# Nanobody mutations against a Fusarium transferase

The target is a transferase-family protein from the Fusarium fujikuroi species complex, possibly a single domain of it.

Target sequence: MNEFNFKDLFIKHPEKPNLWLYMGRSNDIICLEDAQKLSPIETENMICAHPSVKGCVMIGNGQKFACLMVELKDDVPRDLGTIEGLRKGLGDIIDQADQNQLRRGYLRRDYIIIADPKRPLPRTEKGTISRRAALKRCEEEFVAFYRLKGEATVGVGQRTAERA

Starting nanobody, numbered sequentially along the chain: QVQLQESGGGLVQAGGSLRLSCAASGRTISTYTVGWFRQAPGKEREFVATVRRSDGDTVYADFVKGRFTLSRDNAKNMVYLQMNSLKPEDTAVYYCGASELYSYIAFPSEIAYWGQGTQVTVSS

In silico complex, binder last:
Amino acid sequence: MNEFNFKDLFIKHPEKPNLWLYMGRSNDIICLEDAQKLSPIETENMICAHPSVKGCVMIGNGQKFACLMVELKDDVPRDLGTIEGLRKGLGDIIDQADQNQLRRGYLRRDYIIIADPKRPLPRTEKGTISRRAALKRCEEEFVAFYRLKGEATVGVGQRTAERA
Amino acid sequence: QVQLQESGGGLVQAGGSLRLSCAASGRTISTYTVGWFRQAPGKEREFVATVRRSDGDTVYADFVKGRFTLSRDNAKNMVYLQMNSLKPEDTAVYYCGASELYSYIAFPSEIAYWGQGTQVTVSS
Repeated sequence: MNEFNFKDLFIKHPEKPNLWLYMGRSNDIICLEDAQKLSPIETENMICAHPSVKGCVMIGNGQKFACLMVELKDDVPRDLGTIEGLRKGLGDIIDQADQNQLRRGYLRRDYIIIADPKRPLPRTEKGTISRRAALKRCEEEFVAFYRLKGEATVGVGQRTAERA
Repeated sequence: QVQLQESGGGLVQAGGSLRLSCAASGRTISTYTVGWFRQAPGKEREFVATVRRSDGDTVYADFVKGRFTLSRDNAKNMVYLQMNSLKPEDTAVYYCGASELYSYIAFPSEIAYWGQGTQVTVSS
């Protein structure tokens, strides 16, 4: 249960009663299938600090676990060994990010999609990645990813699933 | 749902060549990232080569070292793996796999549709 003024979202501290934590702006919050709320910003910043990463976006509305789509810098070799190593290193960062969460277990190390360099993530005029536009452009890929994980296609791509 | 059927496996002596074929039905093969994978007894399925759905770029595992060539024939709805200079360690069941993801490399965990496999045996 959330108490907030209009665009700001706060939650009760899980260990300290009568303390409220600022979660960020409501339109940036990921709401998982069990109603757990995640702020993606810290995790995205941790991933983007990796020297091979030029951008990333976290999604997961309506899903059991969050998913990160990661753009690699243009000069990163795309051979199998390099990409496997990057997935492993990014997974280590995700594990650390999960440990930083108030409630753990919602960020999984294998919930990573390496973005196709021919399909760059959409950016705003200021050059920051637009989560809303990325969700829209990459909807089919996110749906396919969650299907491969054996999860229902709820939230991401939900519009299509509701009509089926 | 795409259905995949491999063919072209068999017994060959070291140094020989084989051409594997992956026939797709139900859907157009170019709408998937398609790859070849192999599995020796007691080992995990490992990546051999992929052709990316969007542009036809190919990626090969390091052990291939130029010996294998992946090609796609969209008109026939086929993907081929030409295997040259075969070695006994290439002995495995070879699988064709297809992914709906635009991922640059199709890992086994990203494959939604598998063929039944074709045995390749390379004698020393």

All structures and binding effects described here are computed predictions, not laboratory measurements.

## Y102E + S103D

In silico, the Y102E + S103D variant's affinity falls far below the starting design's. In the binder's CDR3, Y102 lies against target R119 and E141, while S103 grazes I113, I114 and E141. The model cannot place this candidate reliably, perhaps because the new carboxylates would sit beside the acidic E141.

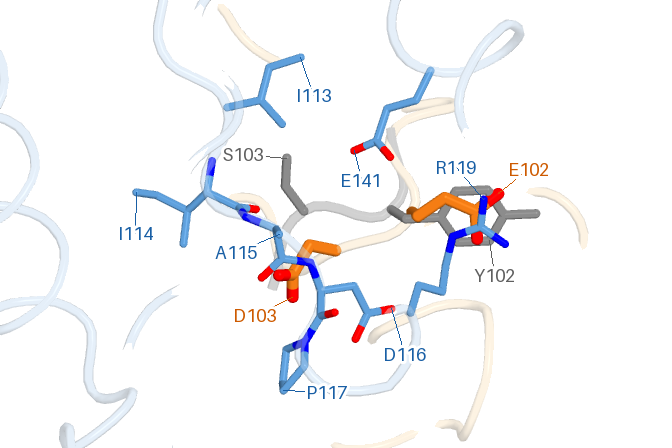
Y102E + S103D laid onto the earlier pose near target I113, I114, R119 and E141, with old side chains gray, new ones orange and target residues blue. These views use one predicted model apiece and draw its polar contacts as dashes; the description keeps to bonds found in a majority of the models.

## F107L + S109V

Given F107L + S109V, the model expects essentially unaltered binding. In CDR3, F107 spans target L80, I83, E84 and R87, whereas leucine keeps only E84. Valine, like serine, merely brushes target L148. The contacts do not explain why losing the ring costs so little. The parent stays.

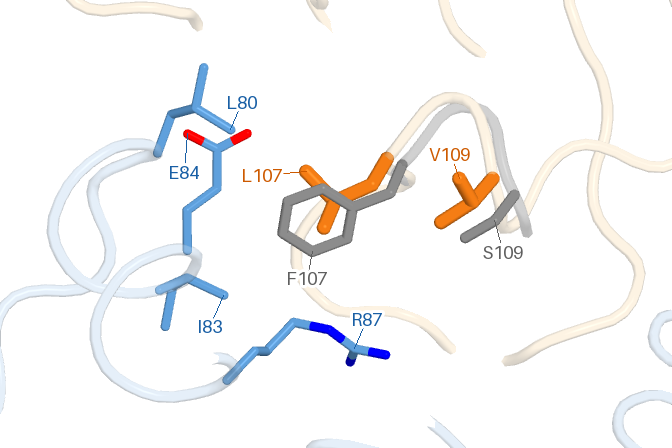
F107L + S109V with target L80, I83, E84 and R87.

## S54N + E100Y

The S54N + E100Y variant is predicted to bind much worse. The mutations replace CDR2's S54, which hydrogen-bonds to target D116, and CDR3's E100, which pairs with target R147. No dependable complex emerges, and either change could be responsible.

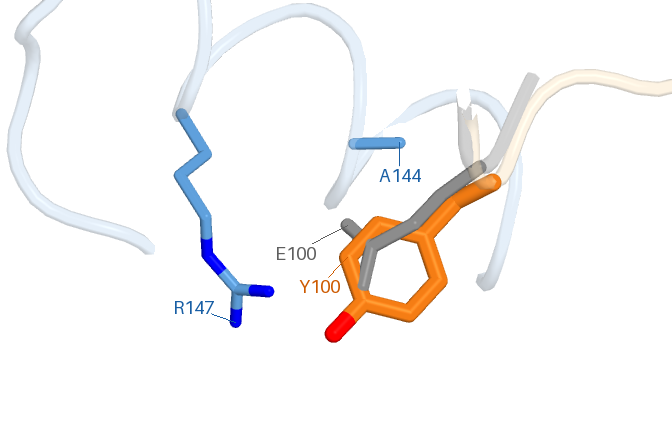
E100Y with target A144 and R147.

## R52Y + Y104F

R52Y + Y104F is worth a look, because it greatly improves predicted binding. The nanobody settles into a new position. Y104 lay against target R78 and P117, but F104 nestles among I83, I112, I114 and R87, a largely nonpolar pocket that plausibly suits a ring without a hydroxyl.

In CDR2, R52 paired with target D116 but sat near the like-charged K118. Y52 instead rests on R78 and hydrogen-bonds to its backbone, while binder R53 takes over D116. This candidate becomes the parent.

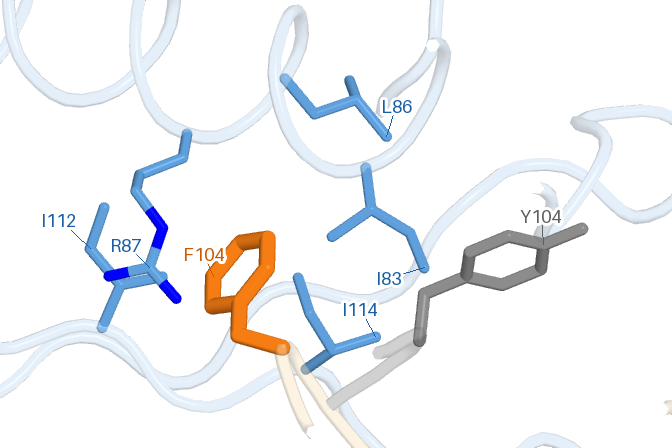
Y104F, with the old binder laid onto the new pose, among target I83, L86, R87, I112 and I114.

## E100A + L101I + F104L

The E100A + L101I + F104L combination severely compromises predicted affinity. Alanine gives up the salt bridge to target R147, and I101 loses target I113 and E141 while touching A144 and F145. L104 contacts target R78 and I83 but no longer reaches I112 or I114. Together, these CDR3 changes seem to loosen the hold on the target's strand.

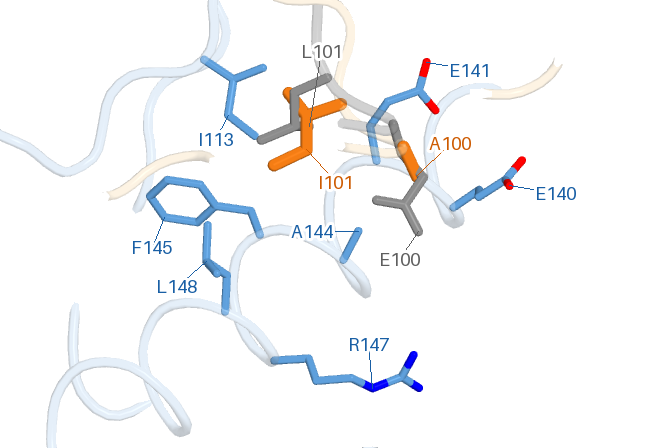
E100A + L101I with target I113, E141, A144, F145 and R147.

## Y102F + F104Y

Computed affinity for Y102F + F104Y declines steeply relative to the parent, and the binder repositions. Y102 had hydrogen-bonded to target R78 and lain along I114, D116 and P117, whereas F102 moves to R119 and E141. Y104 leaves target I112 and I114 and hydrogen-bonds to the L80 backbone. Where a hydroxyl sits appears to influence the whole binding arrangement.

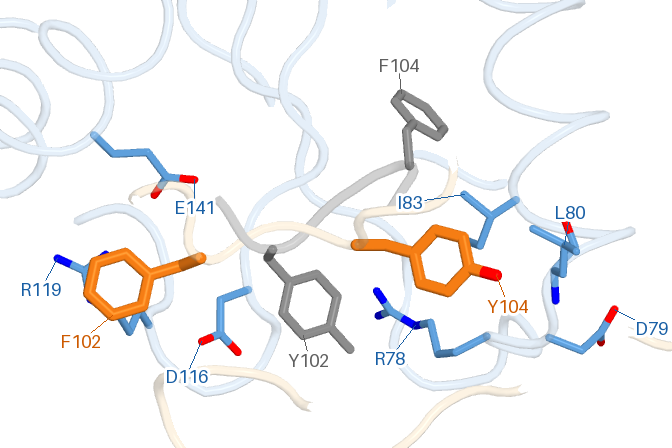
Y102F + F104Y with target R78, L80, I83, R119 and E141.

## S109D + E110Y

With S109D + E110Y, the model expects improved binding. The salt bridge to target R87 passes along CDR3 from E110 to D109, where serine had only skimmed target L148. Y110 now lies against target R87 and F145 and hydrogen-bonds to the I112 backbone. The likely benefit is added aromatic contact with the charge pairing preserved. Both mutations carry forward.

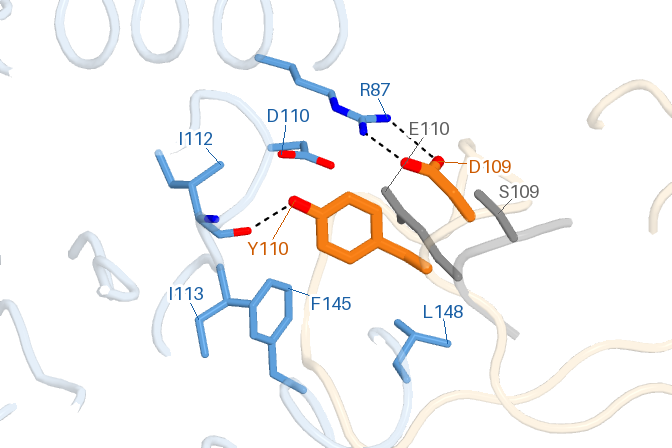
S109D + E110Y with target R87, I112, F145 and L148.

## E100L + Y102W + S103G

The E100L + Y102W + S103G variant binds better in the model. L100 surrenders the salt bridge to target R147 but contacts E140 as well as A144. W102 loses tyrosine's hydrogen bond to target R78, yet covers R78, I114, D116 and P117. G103 retains little of serine's contact with I114 and may give the loop room to settle. Binder F104 also reaches target L86. All three enter the parent, their separate contributions unknown.

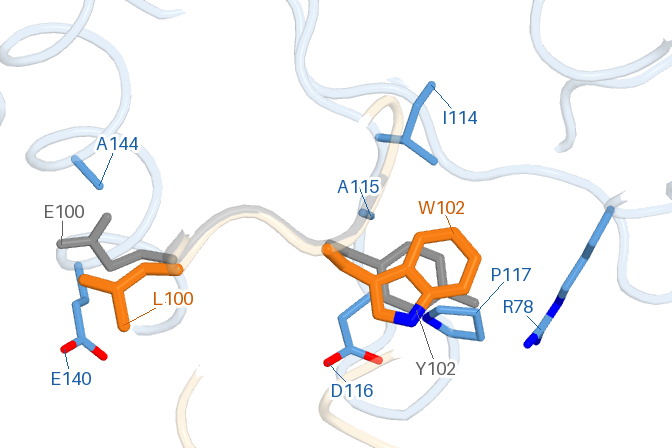
E100L + Y102W with target R78, I114, D116, P117, E140 and A144.

## V59L + F104W + D109F

V59L + F104W + D109F merits a look, as it sharply impairs predicted binding. In CDR2, L59 trades target R78 for L80. W104 keeps most pocket contacts, reaches target L90 and hydrogen-bonds to the I112 backbone, while binder Y110 loses I112 and R87. F109 abandons the R87 salt bridge for target K149 and A152. The larger ring at 104 may crowd Y110, though the lost charge could matter as much.

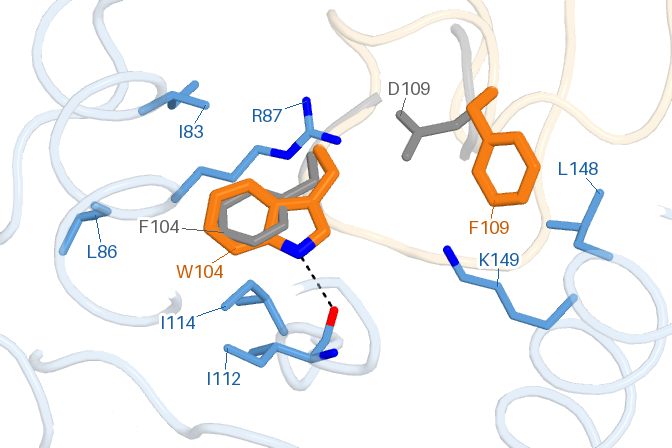
F104W + D109F with target I83, L86, R87, I112, I114 and K149.

## S54K + L101D

The S54K + L101D pair badly compromises modelled affinity. S54 hydrogen-bonded to target D116 and touched K118, but lysine brings a positive charge near target R119. D101 keeps target I113 and gains a hydrogen bond to the I114 backbone, yet loses leucine's contacts with E141 and F145. Both new charges look poorly matched to their surroundings.

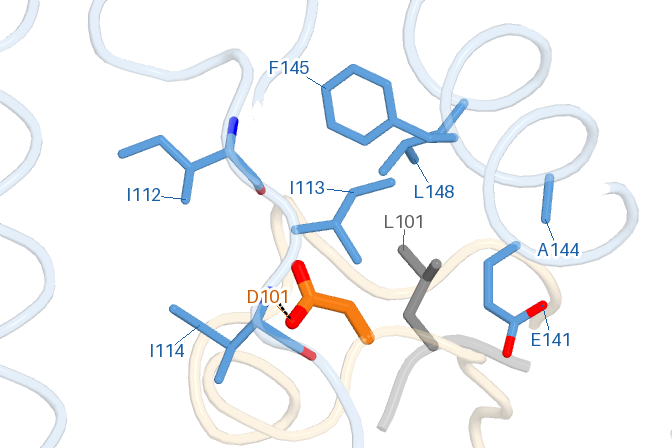
L101D with target I113, I114, E141 and F145.

## L101W + A112M

In silico, L101W + A112M is on par with the parent. W101 keeps target I113 and F145, exchanging E141 for A144 and L148. In CDR3, M112 contacts target A144 where alanine touched L148, and binder L100 loses A144. The extra bulk seems mainly to redistribute contacts, so the parent is retained.

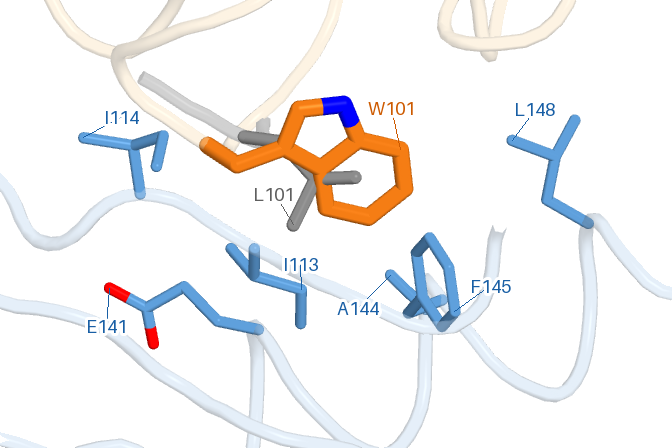
L101W with target I113, E141, A144, F145 and L148.

## S54K + L100I + F104V

Given S54K + L100I + F104V, the model expects greatly diminished binding. I100 keeps leucine's contacts and adds target E141, but neither K54 nor V104 holds a lasting contact. Valine is probably too short for the pocket that phenylalanine fills. CDR2 also loses salt bridges to target D116 and R78.

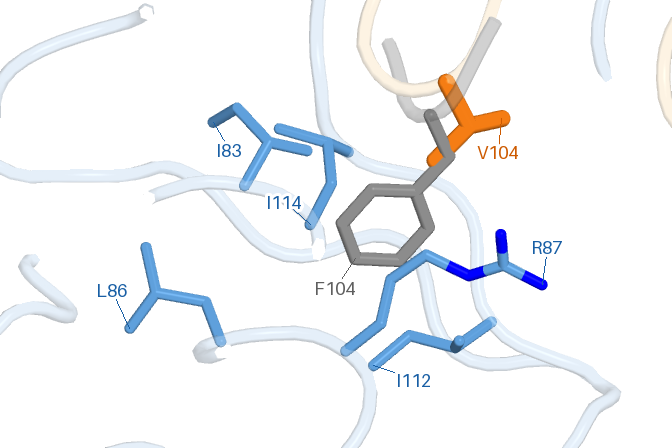
F104V with target I83, L86, R87, I112 and I114.

## Y52R + R53T + L100F

The Y52R + R53T + L100F variant is predicted to bind worse. Y52 only grazes the target in this parent, while R53 pairs with target D116 and E141. Threonine drops these links, and R52 recovers D116 but sits close to target K118. F100 adds E141 to leucine's contacts. Arginine may be better placed at 53 than at 52.

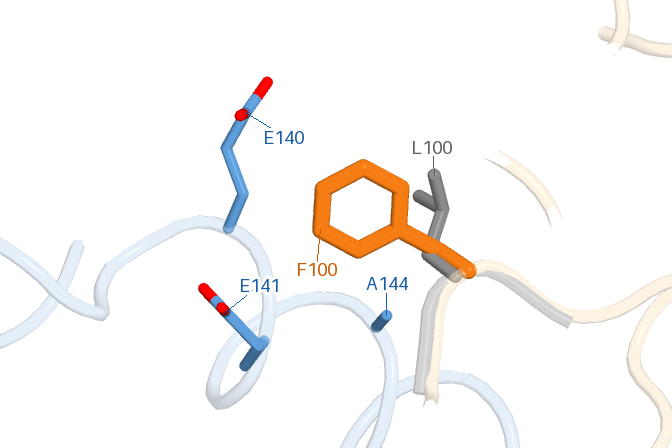
L100F with target E140, E141 and A144.

## Y52D + F104D

Y52D + F104D deserves a look, since it drastically weakens predicted binding. The model finds no trustworthy placement. Y52 has little direct contact to lose, so the likelier cause is replacing F104 with a short, charged side chain that would face target I83, L86, I112 and I114.

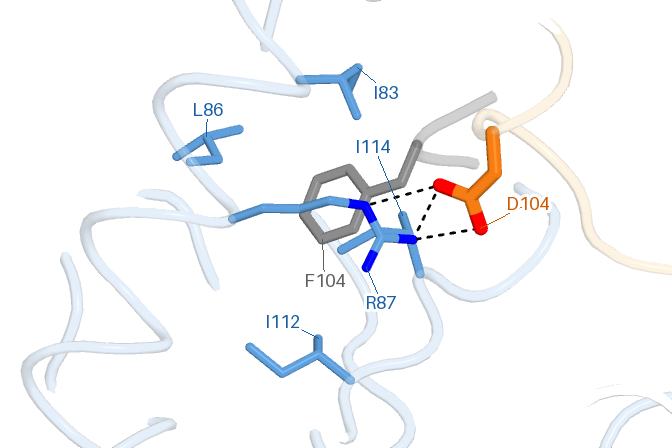
F104D with target I83, L86, R87, I112 and I114.

## Y52Q + Y110E

The Y52Q + Y110E pair cuts predicted affinity heavily. Q52 makes no persistent contact. E110 forfeits tyrosine's contacts with target I112 and F145, including the backbone hydrogen bond, and only skims R87 and L148. Its earlier salt bridge does not return, possibly because binder D109 is now R87's partner.

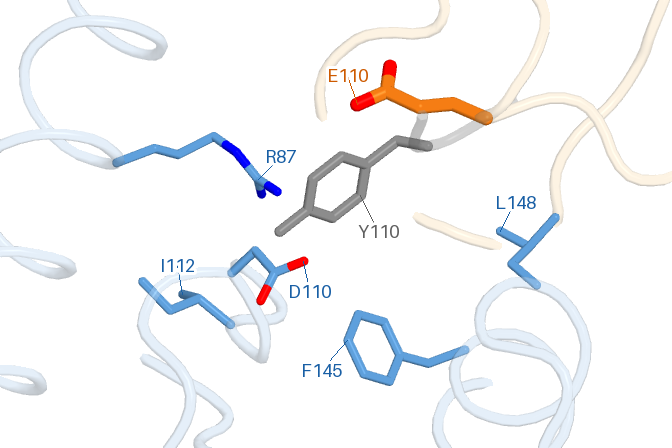
Y110E with target R87, I112, F145 and L148.

## L100Q + F107N

Computed affinity for L100Q + F107N drops far below the parent's. Q100 keeps target A144 but loses E140. N107 lets go of target I83, E84 and R87, and binder F104 loses I83 and L86. Since leucine was tolerated at 107 in the starting design, nonpolar character may matter more there than the ring itself.

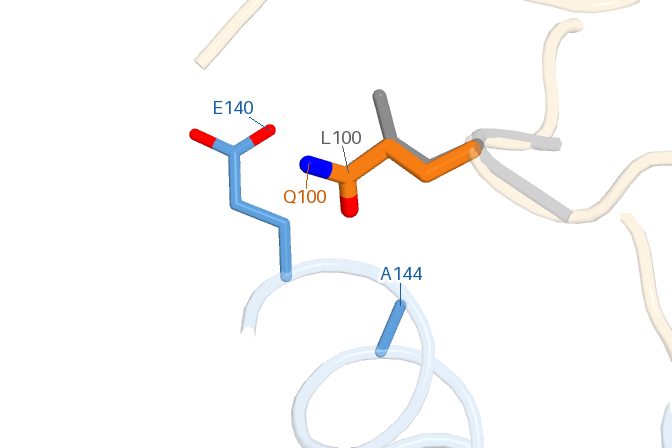
L100Q with target E140 and A144.

## Y52R + W102F

With Y52R + W102F, the model expects much poorer binding, and the nanobody reorients. R52 again pairs with target D116 near K118, while binder R53 loses D116. F102 leaves tryptophan's site by target R78, I114 and P117 for R119 and E141. This resembles the starting arrangement, which suggests that positions 52 and 102 help select the pose. The parent stands.

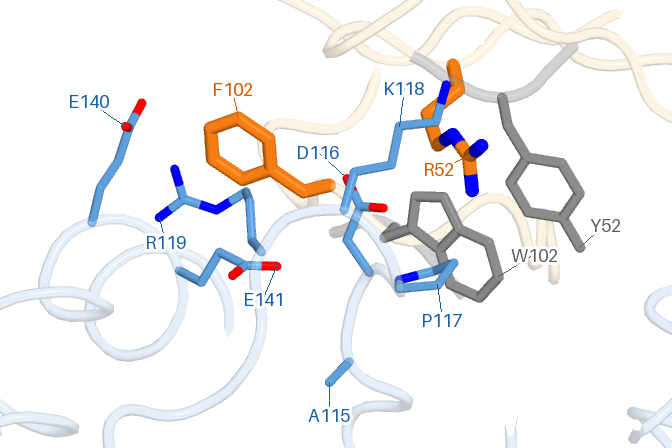
Y52R + W102F with target D116, P117, K118, R119 and E141.

## What this target wants from a binder

The best design carries R52Y + E100L + Y102W + S103G + Y104F + S109D + E110Y. Its interface is modelled with confidence, and its predicted binding far exceeds the starting design's.

Final sequence: QVQLQESGGGLVQAGGSLRLSCAASGRTISTYTVGWFRQAPGKEREFVATVYRSDGDTVYADFVKGRFTLSRDNAKNMVYLQMNSLKPEDTAVYYCGASLLWGFIAFPDYIAYWGQGTQVTVSS

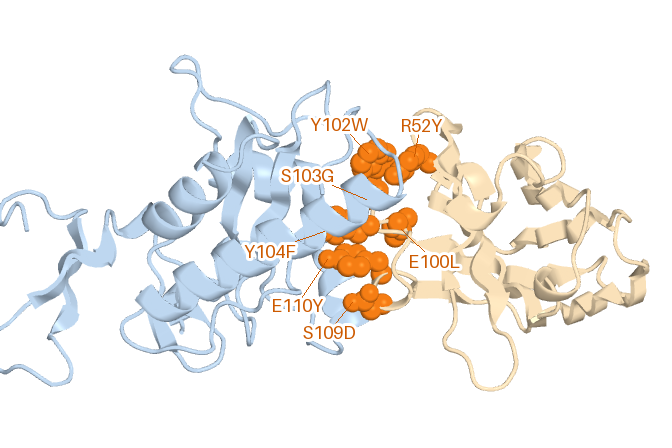
The final complex, with the target pale blue, the binder pale orange and side chains that differ from the start as orange spheres.

Every candidate changes several residues, so preferences at single positions are inferences. The predictions favor an aromatic CDR3 core: F104 in the pocket formed by target I83, L86, R87, I112 and I114, W102 across R78 and I114 to P117, and Y110 against R87, I112 and F145. Nonpolar side chains at binder 100, 101 and 107 cover the neighboring helices, with leucine or tryptophan tolerated at 101.

Around that core, the predictions favor complementary charges: binder D109 for target R87, D55 and D57 for R78, R53 for D116 and E141, and R27 for E140. They also favor keeping S54 beside target D116, and Y52 despite its slight contact.

They argue against replacing F104, since candidates with smaller, larger or more polar residues there all fare much worse. Also disfavored are lysine at binder 54, arginine at 52, phenylalanine at 102, acids at 101, 102 or 110, and asparagine at 107.